# Designing an antibody against a bacterial DUF4160 domain-containing protein

The target is a DUF4160 domain-containing protein from bacteria, whose residues appear without a prefix: MPTVLRVGPYRFFFYAGDYDEPPHIHVERESRTAKLWHDPVRLERSGGFSRAETQKIGRLVEQHKASLLRSWDEFFND

The starting antibody Fv, numbered sequentially along its heavy (H:) and light (L:) chains, is: VH: EVQLVESGGGLVQPGGSLRLSCAASGFTISDYLIHWVRKAPGKGLEWVARINPRFGVKRYADSVKGRFTISADTSKNTAYLQMNSLRAEDTAVYYCSRFDPDYYIGLDYWGQGTLVTVSS VL: DIQMTQSPSSLSASVGDRVTITCRASQDIDDEFAWYQEKPGKAPKLLIYSASSLYSGVPSRFSGSRSGTDFTLTISSLQPEDFATYYCQQMYSKLWTFGQGTKVEIK

Predicted complex (target, then binder):
């Protein structure tokens, strides 16, 4: 599961086997995880993050959307 | 309680057809990938097919591509495997299983299996 | 297609033995890898996911590790209920594949 981006305590990554789904990003901090879509940016699943933290993560994904989508396209559509 | 129950196995002649069902309870199949895996007598596990019911994506092993069709009916919370042009080497116990695409844990729940026998 | 090559194909061991089973992937698959246990007449059970993470309810005598494309399942002290066939699996490509299996028998 390659790391795409690190921002503060957050690691943003893909699973290489994510062929079956629209562009998304997994986010982890220690034992906490989340999955978010890009179009539009919205939370799919959270494991251990509070609502406030998932809102912060959503803003980070929005801020970095172009870079995250570029990494996705390079990995899955090259 | 998470359960998957396979049905529809039986004895069929080579070249025949059979439809397997995978009835799910305790979870919604559109939140998961549903897989078929088989075990032939004296052989190991072989991945056969998967469906993502939410996005409609289907994948097949080369050994069954063009002969088998996976599908899902989300209103019945059930996946299906249509098996056509059956061969002796398709004889196996067929399992359905689920995979969580959000957490990537693996095939965590399996049904009991249904036996398909392809024989003259 | 990604080939998963298990070794050995079978082994005999005594209760209390340390058992090691290996699986080699034909290419890099990162950690997108799992181990399963299968007993006659029963559905397979997930043991290890993400190469080294213990699935809920699996005894701590089971562990997994990865070195490059080589994956190892270890049973630190074999118990009578551990006689089974063990399968590795990759979840990295579009077409998922299992190893051929390793049968663990009692001496």
């Amino acid at each position: 599961m390659p790391t795409v981006l690190r921002v503060g305590p957050y690691r943003f990554f893909f699973y290489a086997g994510d062929y079956d789904e629209p562009p998304h990003i997994h986010v982890e901090r220690e034992s906490r995880t989340a999955k978010l879509w890009h179009d539009p940016v919205r939370l799919e699943r959270s494991g251990g993050f509070s609502r406030a933290e998932t809102q912060k993560i959503g803003r980070l994904v929005e801020q970095h959307k172009a870079s995250l989508l570029r990494s996705w396209d390079e990995f899955f559509n090259d | 309680e998470v359960q998957l129950v396979e049905s529809g196995g039986g004895l069929v002649q080579p070249g025949g057809s059979l439809r397997l069902s995978c009835a799910a309870s305790g979870f919604t199949i559109s939140d998961y990938l549903i897989h078929w895996v088989r075990k032939a007598p004296g052989k190991g596990l072989e991945w056969v097919a998967r469906i993502n019911p939410r996005f409609g994506v289907k994948r097949y092993a080369d050994s069954v591509k063009g002969r088998f069709t996976i599908s899902a009916d989300t209103s019945k919370n059930t996946a299906y495997l249509q098996m056509n042009s059956l061969r002796a080497e398709d004889t196996a116990v067929y399992y359905c299983s689920r995979f969580d695409p959000d957490y990537y844990i693996g095939l965590d729940y399996w049904g009991q299996g249904t036996l398909v026998t392809v024989s003259s | 297609d990604i080939q998963m090559t298990q070794s050995p194909s079978s082994l005999s061991a005594s209760v209390g033995d340390r058992v090691t089973i290996t699986c080699r992937a034909s290419q890099d698959i990162d950690d997108e890898f799992a181990w399963y246990q299968e007993k006659p007449g029963k559905a397979p059970k997930l043991l290890i996911y993400s190469a080294s993470s213990l699935y809920s309810g699996v005894p701590s005598r089971f562990s997994g590790s990865r070195s490059g494309t080589d994956f190892t399942l270890t049973i630190s002290s074999l118990q009578p209920e551990d006689f089974a066939t063990y399968y590795c699996q990759q979840m990295y490509s579009k077409l998922w594949t299992f190893g051929q299996g390793t049968k663990v028998e009692i001496k």

Every structure and binding effect described here is predicted by computation, not measured.

## Step 1

What happens when H:F55Y + H:I105Y adds a tyrosine to each of CDR-H2 and CDR-H3?

Prediction: The pair is damaging and is dropped. H:Phe55 rests against the target's Glu21, Pro22 and Trp37, whereas tyrosine loses Glu21. Position H:105 makes no lasting target contact with either side chain, and neighbouring H:Tyr104 shifts its packing from Gly17 to Asp18. Neither mutation can be blamed alone.

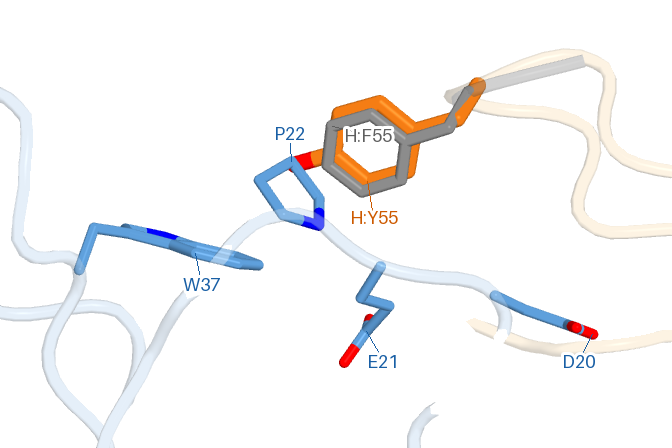
H:F55Y beside Glu21, Pro22 and Trp37, with the old side chain gray, the new one orange and target residues blue. Here and below, any dashes link polar atoms that lie close in one sampled model; the text counts only contacts that most of the models share.

## Step 2

How does the larger ring of H:F55W fare in CDR-H2?

Prediction: It is tolerated, without a gain. Tryptophan meets Glu21, Pro22 and Trp37 just as phenylalanine does, suggesting that the extra ring area finds little more to cover. The starting design remains the current lead.

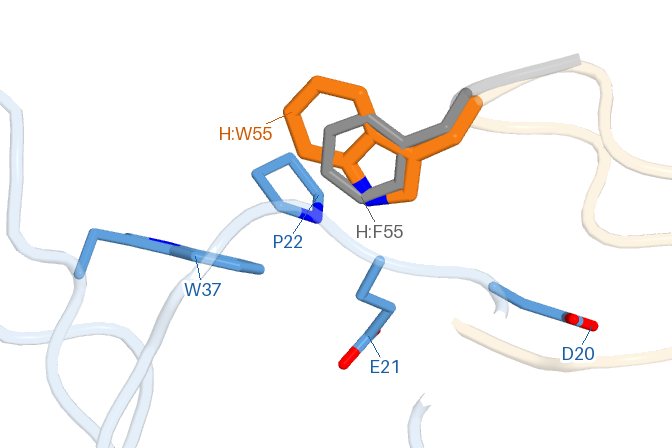
H:F55W near Glu21, Pro22 and Trp37.

## Step 3

What does H:D102V + H:Y104E + L:Y92E do across CDR-H3 and CDR-L3?

Prediction: The modelled interface deteriorates sharply, and the set is discarded. In the current lead, H:Asp102 forms salt bridges with Lys35 and Arg45. H:Tyr104 lies against Tyr15 and Gly17 and hydrogen-bonds to the Gly17 and Asp18 backbone, while L:Tyr92 touches Ala16. The variant cannot be placed reliably on the target, so its contacts offer no explanation.

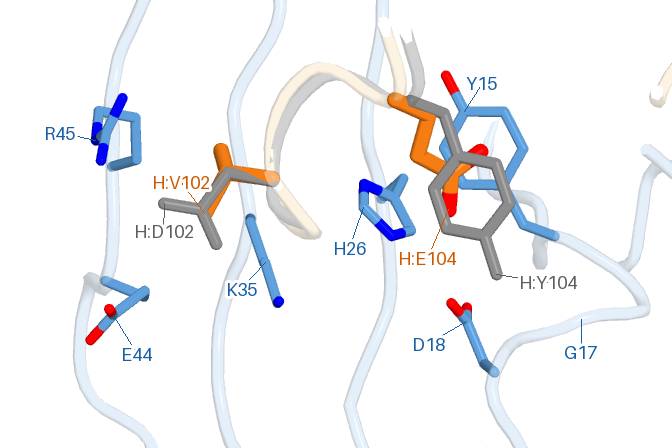
H:D102V and H:Y104E, laid onto the earlier design's pose, near Tyr15, Asp18, Lys35 and Arg45.

## Step 4

What comes of placing aromatic rings in CDR-H1 and CDR-H3 with H:L33Y + H:D102F?

Prediction: Binding is predicted to be much stronger, making this the current lead. H:Leu33 only grazes Asp20, but tyrosine settles against Asp20 and Glu21. H:Asp102 pairs with Lys35 and Arg45, yet also sits near the like charges of Glu21 and Glu44. Phenylalanine instead spreads over the strand residues Thr33, Ala34, Lys35, Arg45, Ser46 and Gly47.

Lysine and arginine have long hydrocarbon stems that can support a ring. Broader packing and less repulsion plausibly outweigh the lost salt bridges and H:Pro101's lost backbone hydrogen bond to Lys35, though the two mutations' shares are unknown.

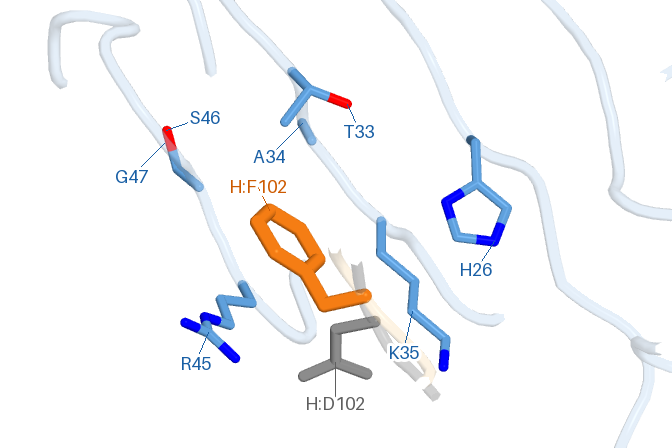
H:D102F among Thr33, Ala34, Lys35, Arg45, Ser46 and Gly47.

## Step 5

How does the interface respond when L:D30T removes a charge from CDR-L1?

Prediction: The mutation is neutral and is not kept here. Threonine loses aspartate's packing against Met1 but preserves the hydrogen bond to its backbone, for which a small polar group appears sufficient.

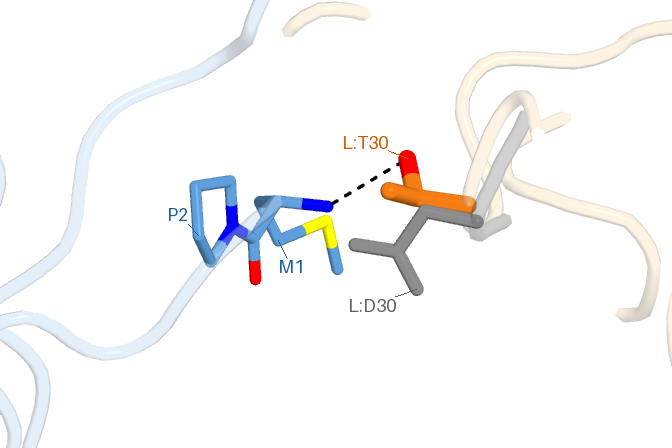
L:D30T beside Met1 and Pro2.

## Step 6

What does H:F55W do now that H:Tyr33 and H:Phe102 are present?

Prediction: Modelled binding is essentially unchanged. Both rings again contact Glu21, Pro22 and Trp37, so this patch seems to accommodate extra bulk without rewarding it. Phenylalanine stays.

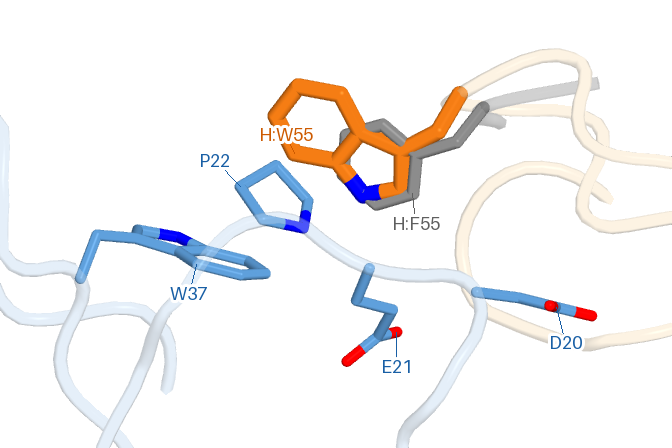
H:F55W against Glu21, Pro22 and Trp37.

## Step 7

What follows when H:Y104E alone swaps a CDR-H3 ring for an acid?

Prediction: It is tolerated but not adopted. Glutamate still touches Tyr15, but loses tyrosine's backbone hydrogen bonds to Gly17 and Asp18 and brings a like charge near Asp18. New backbone hydrogen bonds, from H:Pro101 to Lys35 and from L:Tyr92 to Gly17, may compensate.

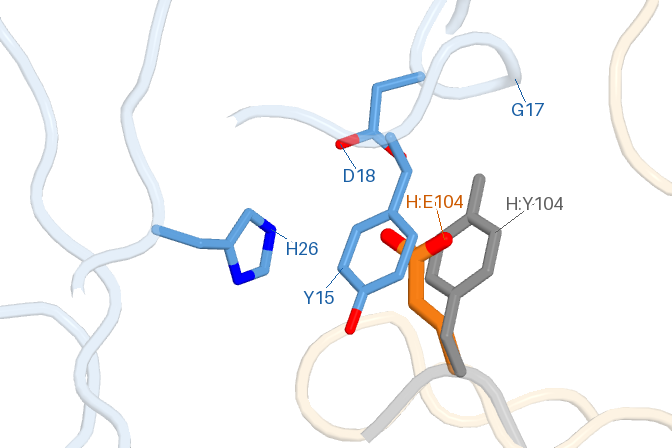
H:Y104E near Tyr15, Gly17 and Asp18.

## Step 8

How does a positive charge in CDR-L3, from L:Y92R, affect the design?

Prediction: The modelled interface holds level, and the current lead stands. Arginine leans on Ala16 as tyrosine does and finds no salt bridge, while H:Tyr104 slips off Gly17. Touching alanine's small side chain apparently needs no ring.

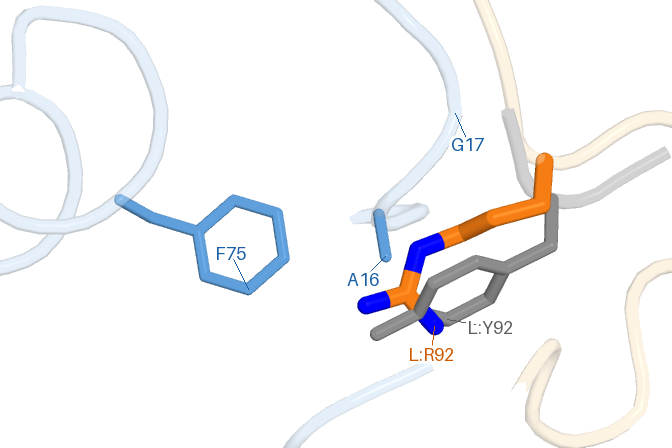
L:Y92R with Ala16, Gly17 and Phe75.

## Step 9

What is the effect of reworking CDR-H2 with H:N52H + H:F55Y?

Prediction: The pair makes little difference and is left behind. H:Asn52 only brushes Asp20 and Glu21, whereas histidine lies against Glu21 and hydrogen-bonds to it. H:Tyr33 also gains a hydrogen bond to Asp18. However, the ring at H:55 loses Trp37, and H:Arg54 loses its Glu44 salt bridge along with its proximity to the like-charged Arg42. Gains and losses seem to cancel.

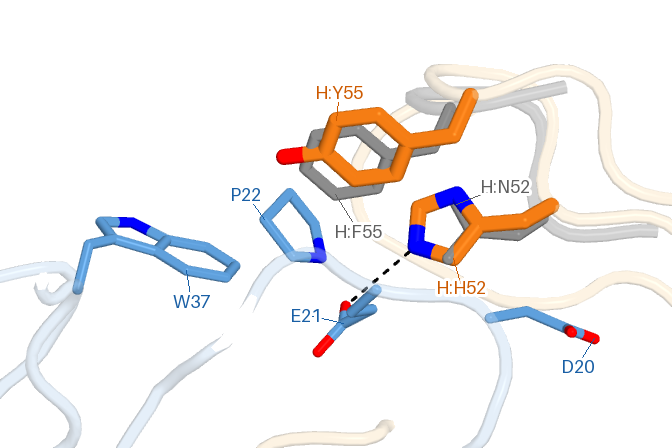
H:N52H and H:F55Y around Asp20, Glu21, Pro22 and Trp37.

## Step 10

What happens when L:Y92F removes a hydroxyl from CDR-L3?

Prediction: The change is tolerated, with no benefit, so tyrosine remains. Phenylalanine keeps the Ala16 contact, which suggests that the hydroxyl contributes little.

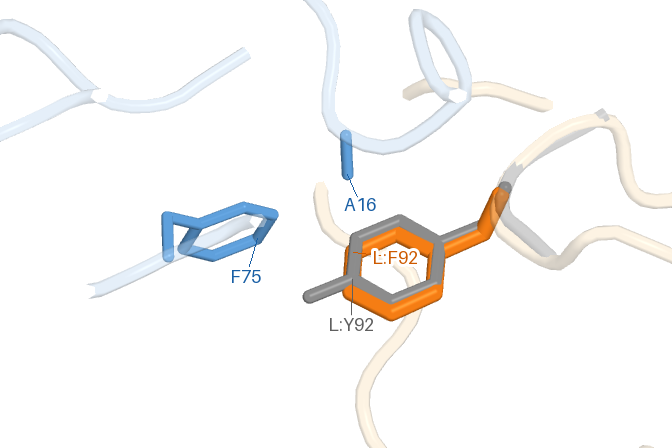
L:Y92F near Ala16 and Phe75.

## Step 11

How does H:F102V + L:Y92F fare, with a smaller hydrophobic side chain in CDR-H3?

Prediction: Predicted binding is weaker, and the pair is rejected. Valine reaches Lys35 and Arg45 but leaves Thr33, Ala34, Ser46 and Gly47. L:Phe92 retains Ala16 and adds a backbone hydrogen bond to Gly17, while H:Asp31 comes near the like-charged Glu44. Since L:Y92F is neutral alone, valine is the likelier cause, probably being too small to cover the strand patch.

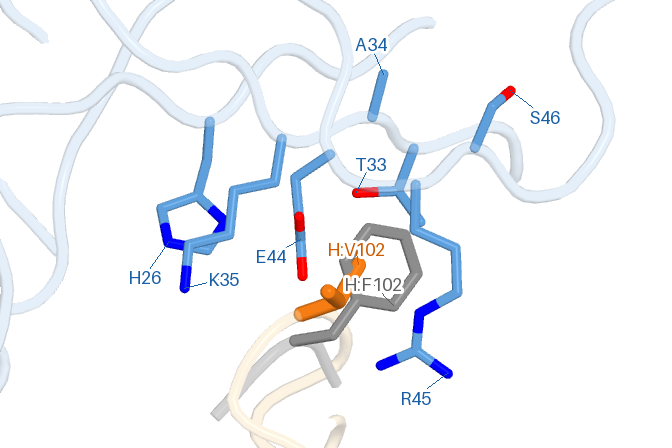
H:F102V near Thr33, Ala34, Lys35, Arg45 and Ser46.

## Step 12

What results from H:F55Y + H:Y104L + L:K94Y, spanning CDR-H2, CDR-H3 and CDR-L3?

Prediction: The combination is predicted to be damaging and is not kept. H:Tyr55 lacks phenylalanine's Trp37 contact. H:Leu104 nestles against Met1, Tyr15 and His26, but cannot supply tyrosine's hydrogen bonds to Gly17 and Asp18. L:Tyr94 touches Tyr19 as lysine does.

Although new contacts form elsewhere, Arg45 loses its salt bridge with H:Asp100 and its packing with H:Tyr103. That loosening may matter, but no single mutation can be held responsible.

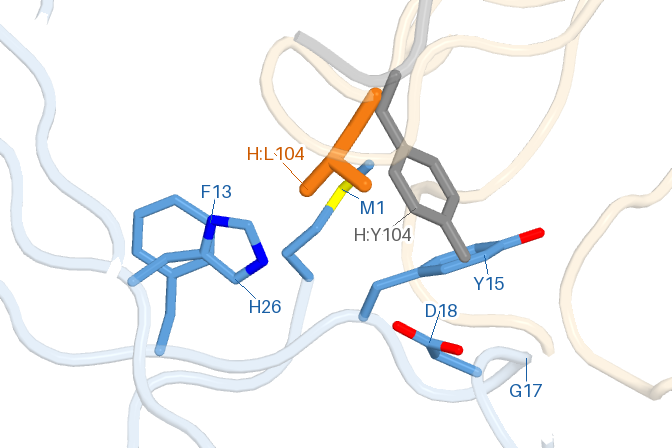
H:Y104L among Met1, Tyr15, Gly17, Asp18 and His26.

## Step 13

What does H:Y104H do with a smaller, polar ring in CDR-H3?

Prediction: The modelled interface improves, and this becomes the current lead. Histidine keeps the Tyr15 contact and replaces tyrosine's backbone hydrogen bonds with one to Asp18 itself. A hydrogen-bond donor plausibly suits that acid better than glutamate or leucine does. Elsewhere, H:Tyr33 gains a hydrogen bond to Glu21 and L:Tyr92 a backbone one to Gly17, while H:Phe55 lets go of Glu21.

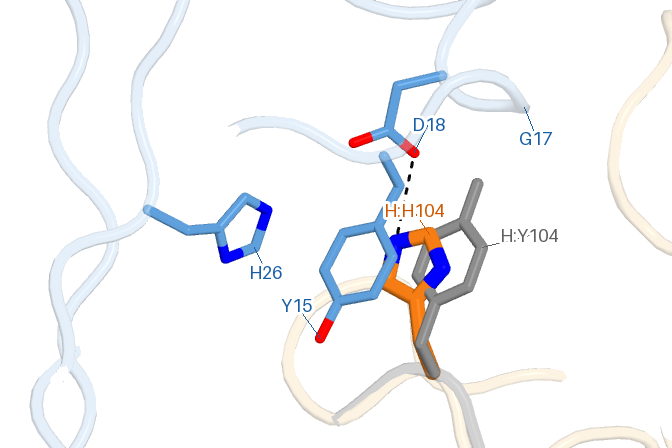
H:Y104H beside Tyr15, Gly17 and Asp18.

## Step 14

How does the design respond to H:I105K + L:D30T + L:Y92V, in CDR-H3, CDR-L1 and CDR-L3?

Prediction: The set is predicted to be advantageous, and all three mutations join the current lead. H:Lys105, like isoleucine, has no persistent target contact. L:Thr30 preserves the hydrogen bond to the Met1 backbone, and L:Val92 keeps Ala16 while losing the backbone bond to Gly17.

These contacts do not explain the gain. The added positive and removed negative charge might suit the acidic loop from Asp18 to Glu21, but that is conjecture, and L:D30T alone is neutral in step 5.

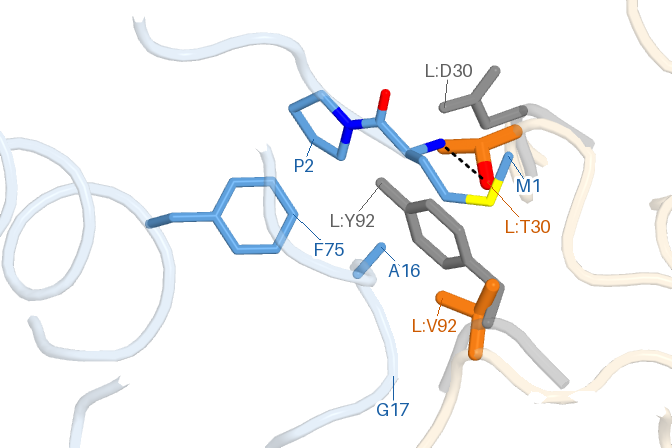
L:D30T and L:Y92V near Met1, Pro2, Ala16 and Gly17.

## Step 15

What comes of the extra carbon that H:V57I adds to CDR-H2?

Prediction: Predicted binding barely moves, so valine stays. Both side chains sit against Asp20, and H:Asn52 gains a hydrogen bond to that residue's backbone without evident benefit. Either branched side chain seems adequate.

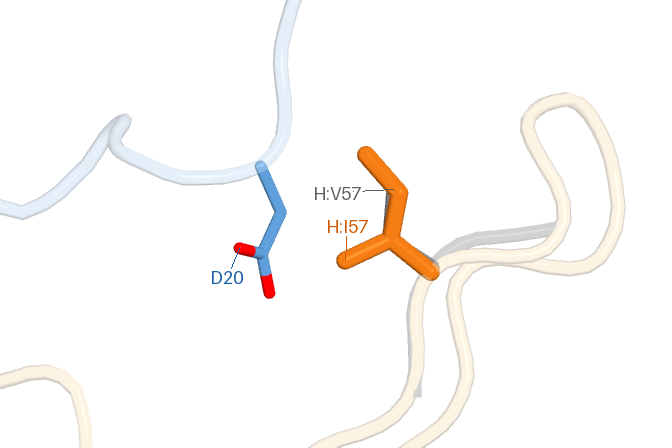
H:V57I next to Asp20.

## Step 16

What happens when H:F102K puts a flexible, positive side chain in CDR-H3?

Prediction: The mutation is predicted to be severely damaging and is rejected. Lysine touches only Glu44 and Arg45, abandoning most of phenylalanine's patch. The H:Asp100 salt bridge with Arg45 also disappears, although H:Pro101 regains its hydrogen bond to Lys35. Lost packing, perhaps with repulsion from Lys35 and Arg45, is the likely reason. This lone mutation gives the clearest evidence for the ring's value.

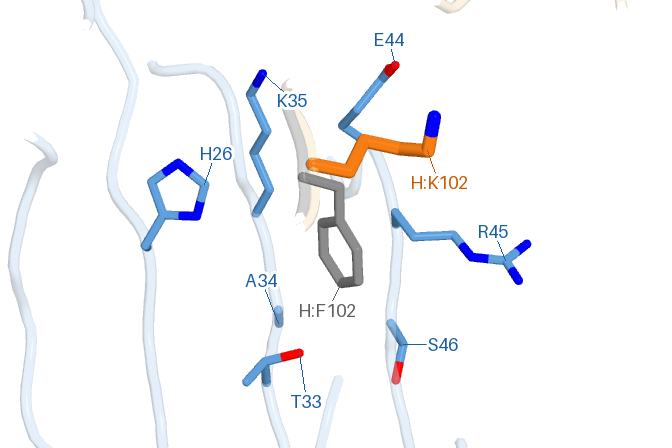
H:F102K near Thr33, Lys35, Glu44 and Arg45.

## Step 17

How does L:D31M fare, replacing a CDR-L1 acid with a hydrophobic side chain?

Prediction: It is tolerated, and the current lead is unchanged. Aspartate scarcely reaches Met1, whereas methionine rests against it. Chain ends are often mobile, which may be why this added contact earns nothing.

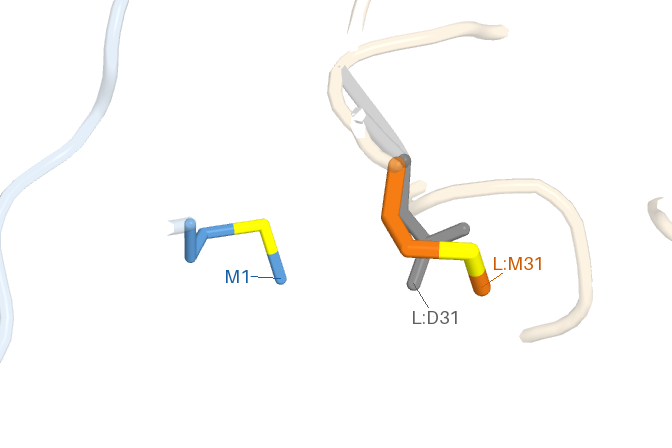
L:D31M beside Met1.

## Step 18

What does H:R54L + H:R59N + H:F102W do across CDR-H2 and CDR-H3?

Prediction: Modelled binding is far weaker, and the set is dropped. H:Leu54 no longer holds the target, giving up arginine's salt bridge with Glu44. H:Asn59 offers Asp20 a hydrogen bond in place of a salt bridge and packing. H:Trp102 covers phenylalanine's patch except Gly47, and H:Asp100 loses its bridge to Arg45. The lost charge pairs are a plausible cause, but tryptophan's own effect cannot be separated.

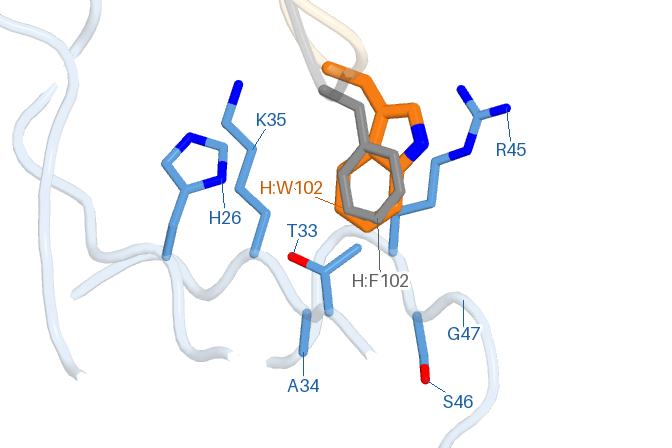
H:F102W among Thr33, Ala34, Lys35, Arg45, Ser46 and Gly47.

## The final design and what the target wants

The best design comes from step 14 and carries H:L33Y + H:D102F + H:Y104H + H:I105K + L:D30T + L:Y92V. Its interface is modelled with confidence, and its predicted binding is much stronger than the starting design's.

Its sequence is: VH: EVQLVESGGGLVQPGGSLRLSCAASGFTISDYYIHWVRKAPGKGLEWVARINPRFGVKRYADSVKGRFTISADTSKNTAYLQMNSLRAEDTAVYYCSRFDPFYHKGLDYWGQGTLVTVSS VL: DIQMTQSPSSLSASVGDRVTITCRASQDITDEFAWYQEKPGKAPKLLIYSASSLYSGVPSRFSGSRSGTDFTLTISSLQPEDFATYYCQQMVSKLWTFGQGTKVEIK

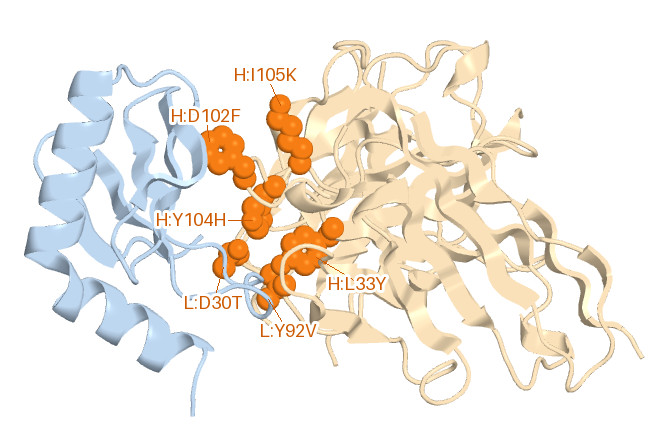
The whole final complex, with the target pale blue, the binder pale orange and side chains that differ from the start as orange spheres.

Above all, the predictions favor phenylalanine at H:102, lying across the strand patch from Thr33 to Lys35 and Arg45 to Gly47. Along the acidic loop they favor rings that donate hydrogen bonds: H:His104 for Asp18 and, with less direct evidence, H:Tyr33 for Glu21.

The favored designs also keep their salt bridges: H:Arg50 and H:Arg59 with Asp20, H:Arg54 with Glu44, and H:Asp100 with Arg45. Phenylalanine or tryptophan at H:55 covers Pro22 and Trp37. In the light chain, L:Glu32 hydrogen-bonds to the Ala16 and Gly17 backbone, though it is never varied. A small polar residue suffices at L:30, and L:92 accepts diverse side chains.

The predictions argue against valine or lysine at H:102, and against combinations that strip charge pairs from Asp20, Glu44 and Arg45. Tyrosine at H:55 appears in no improved design, and extra bulk at H:57 or hydrophobic contact with Met1 brings no predicted gain.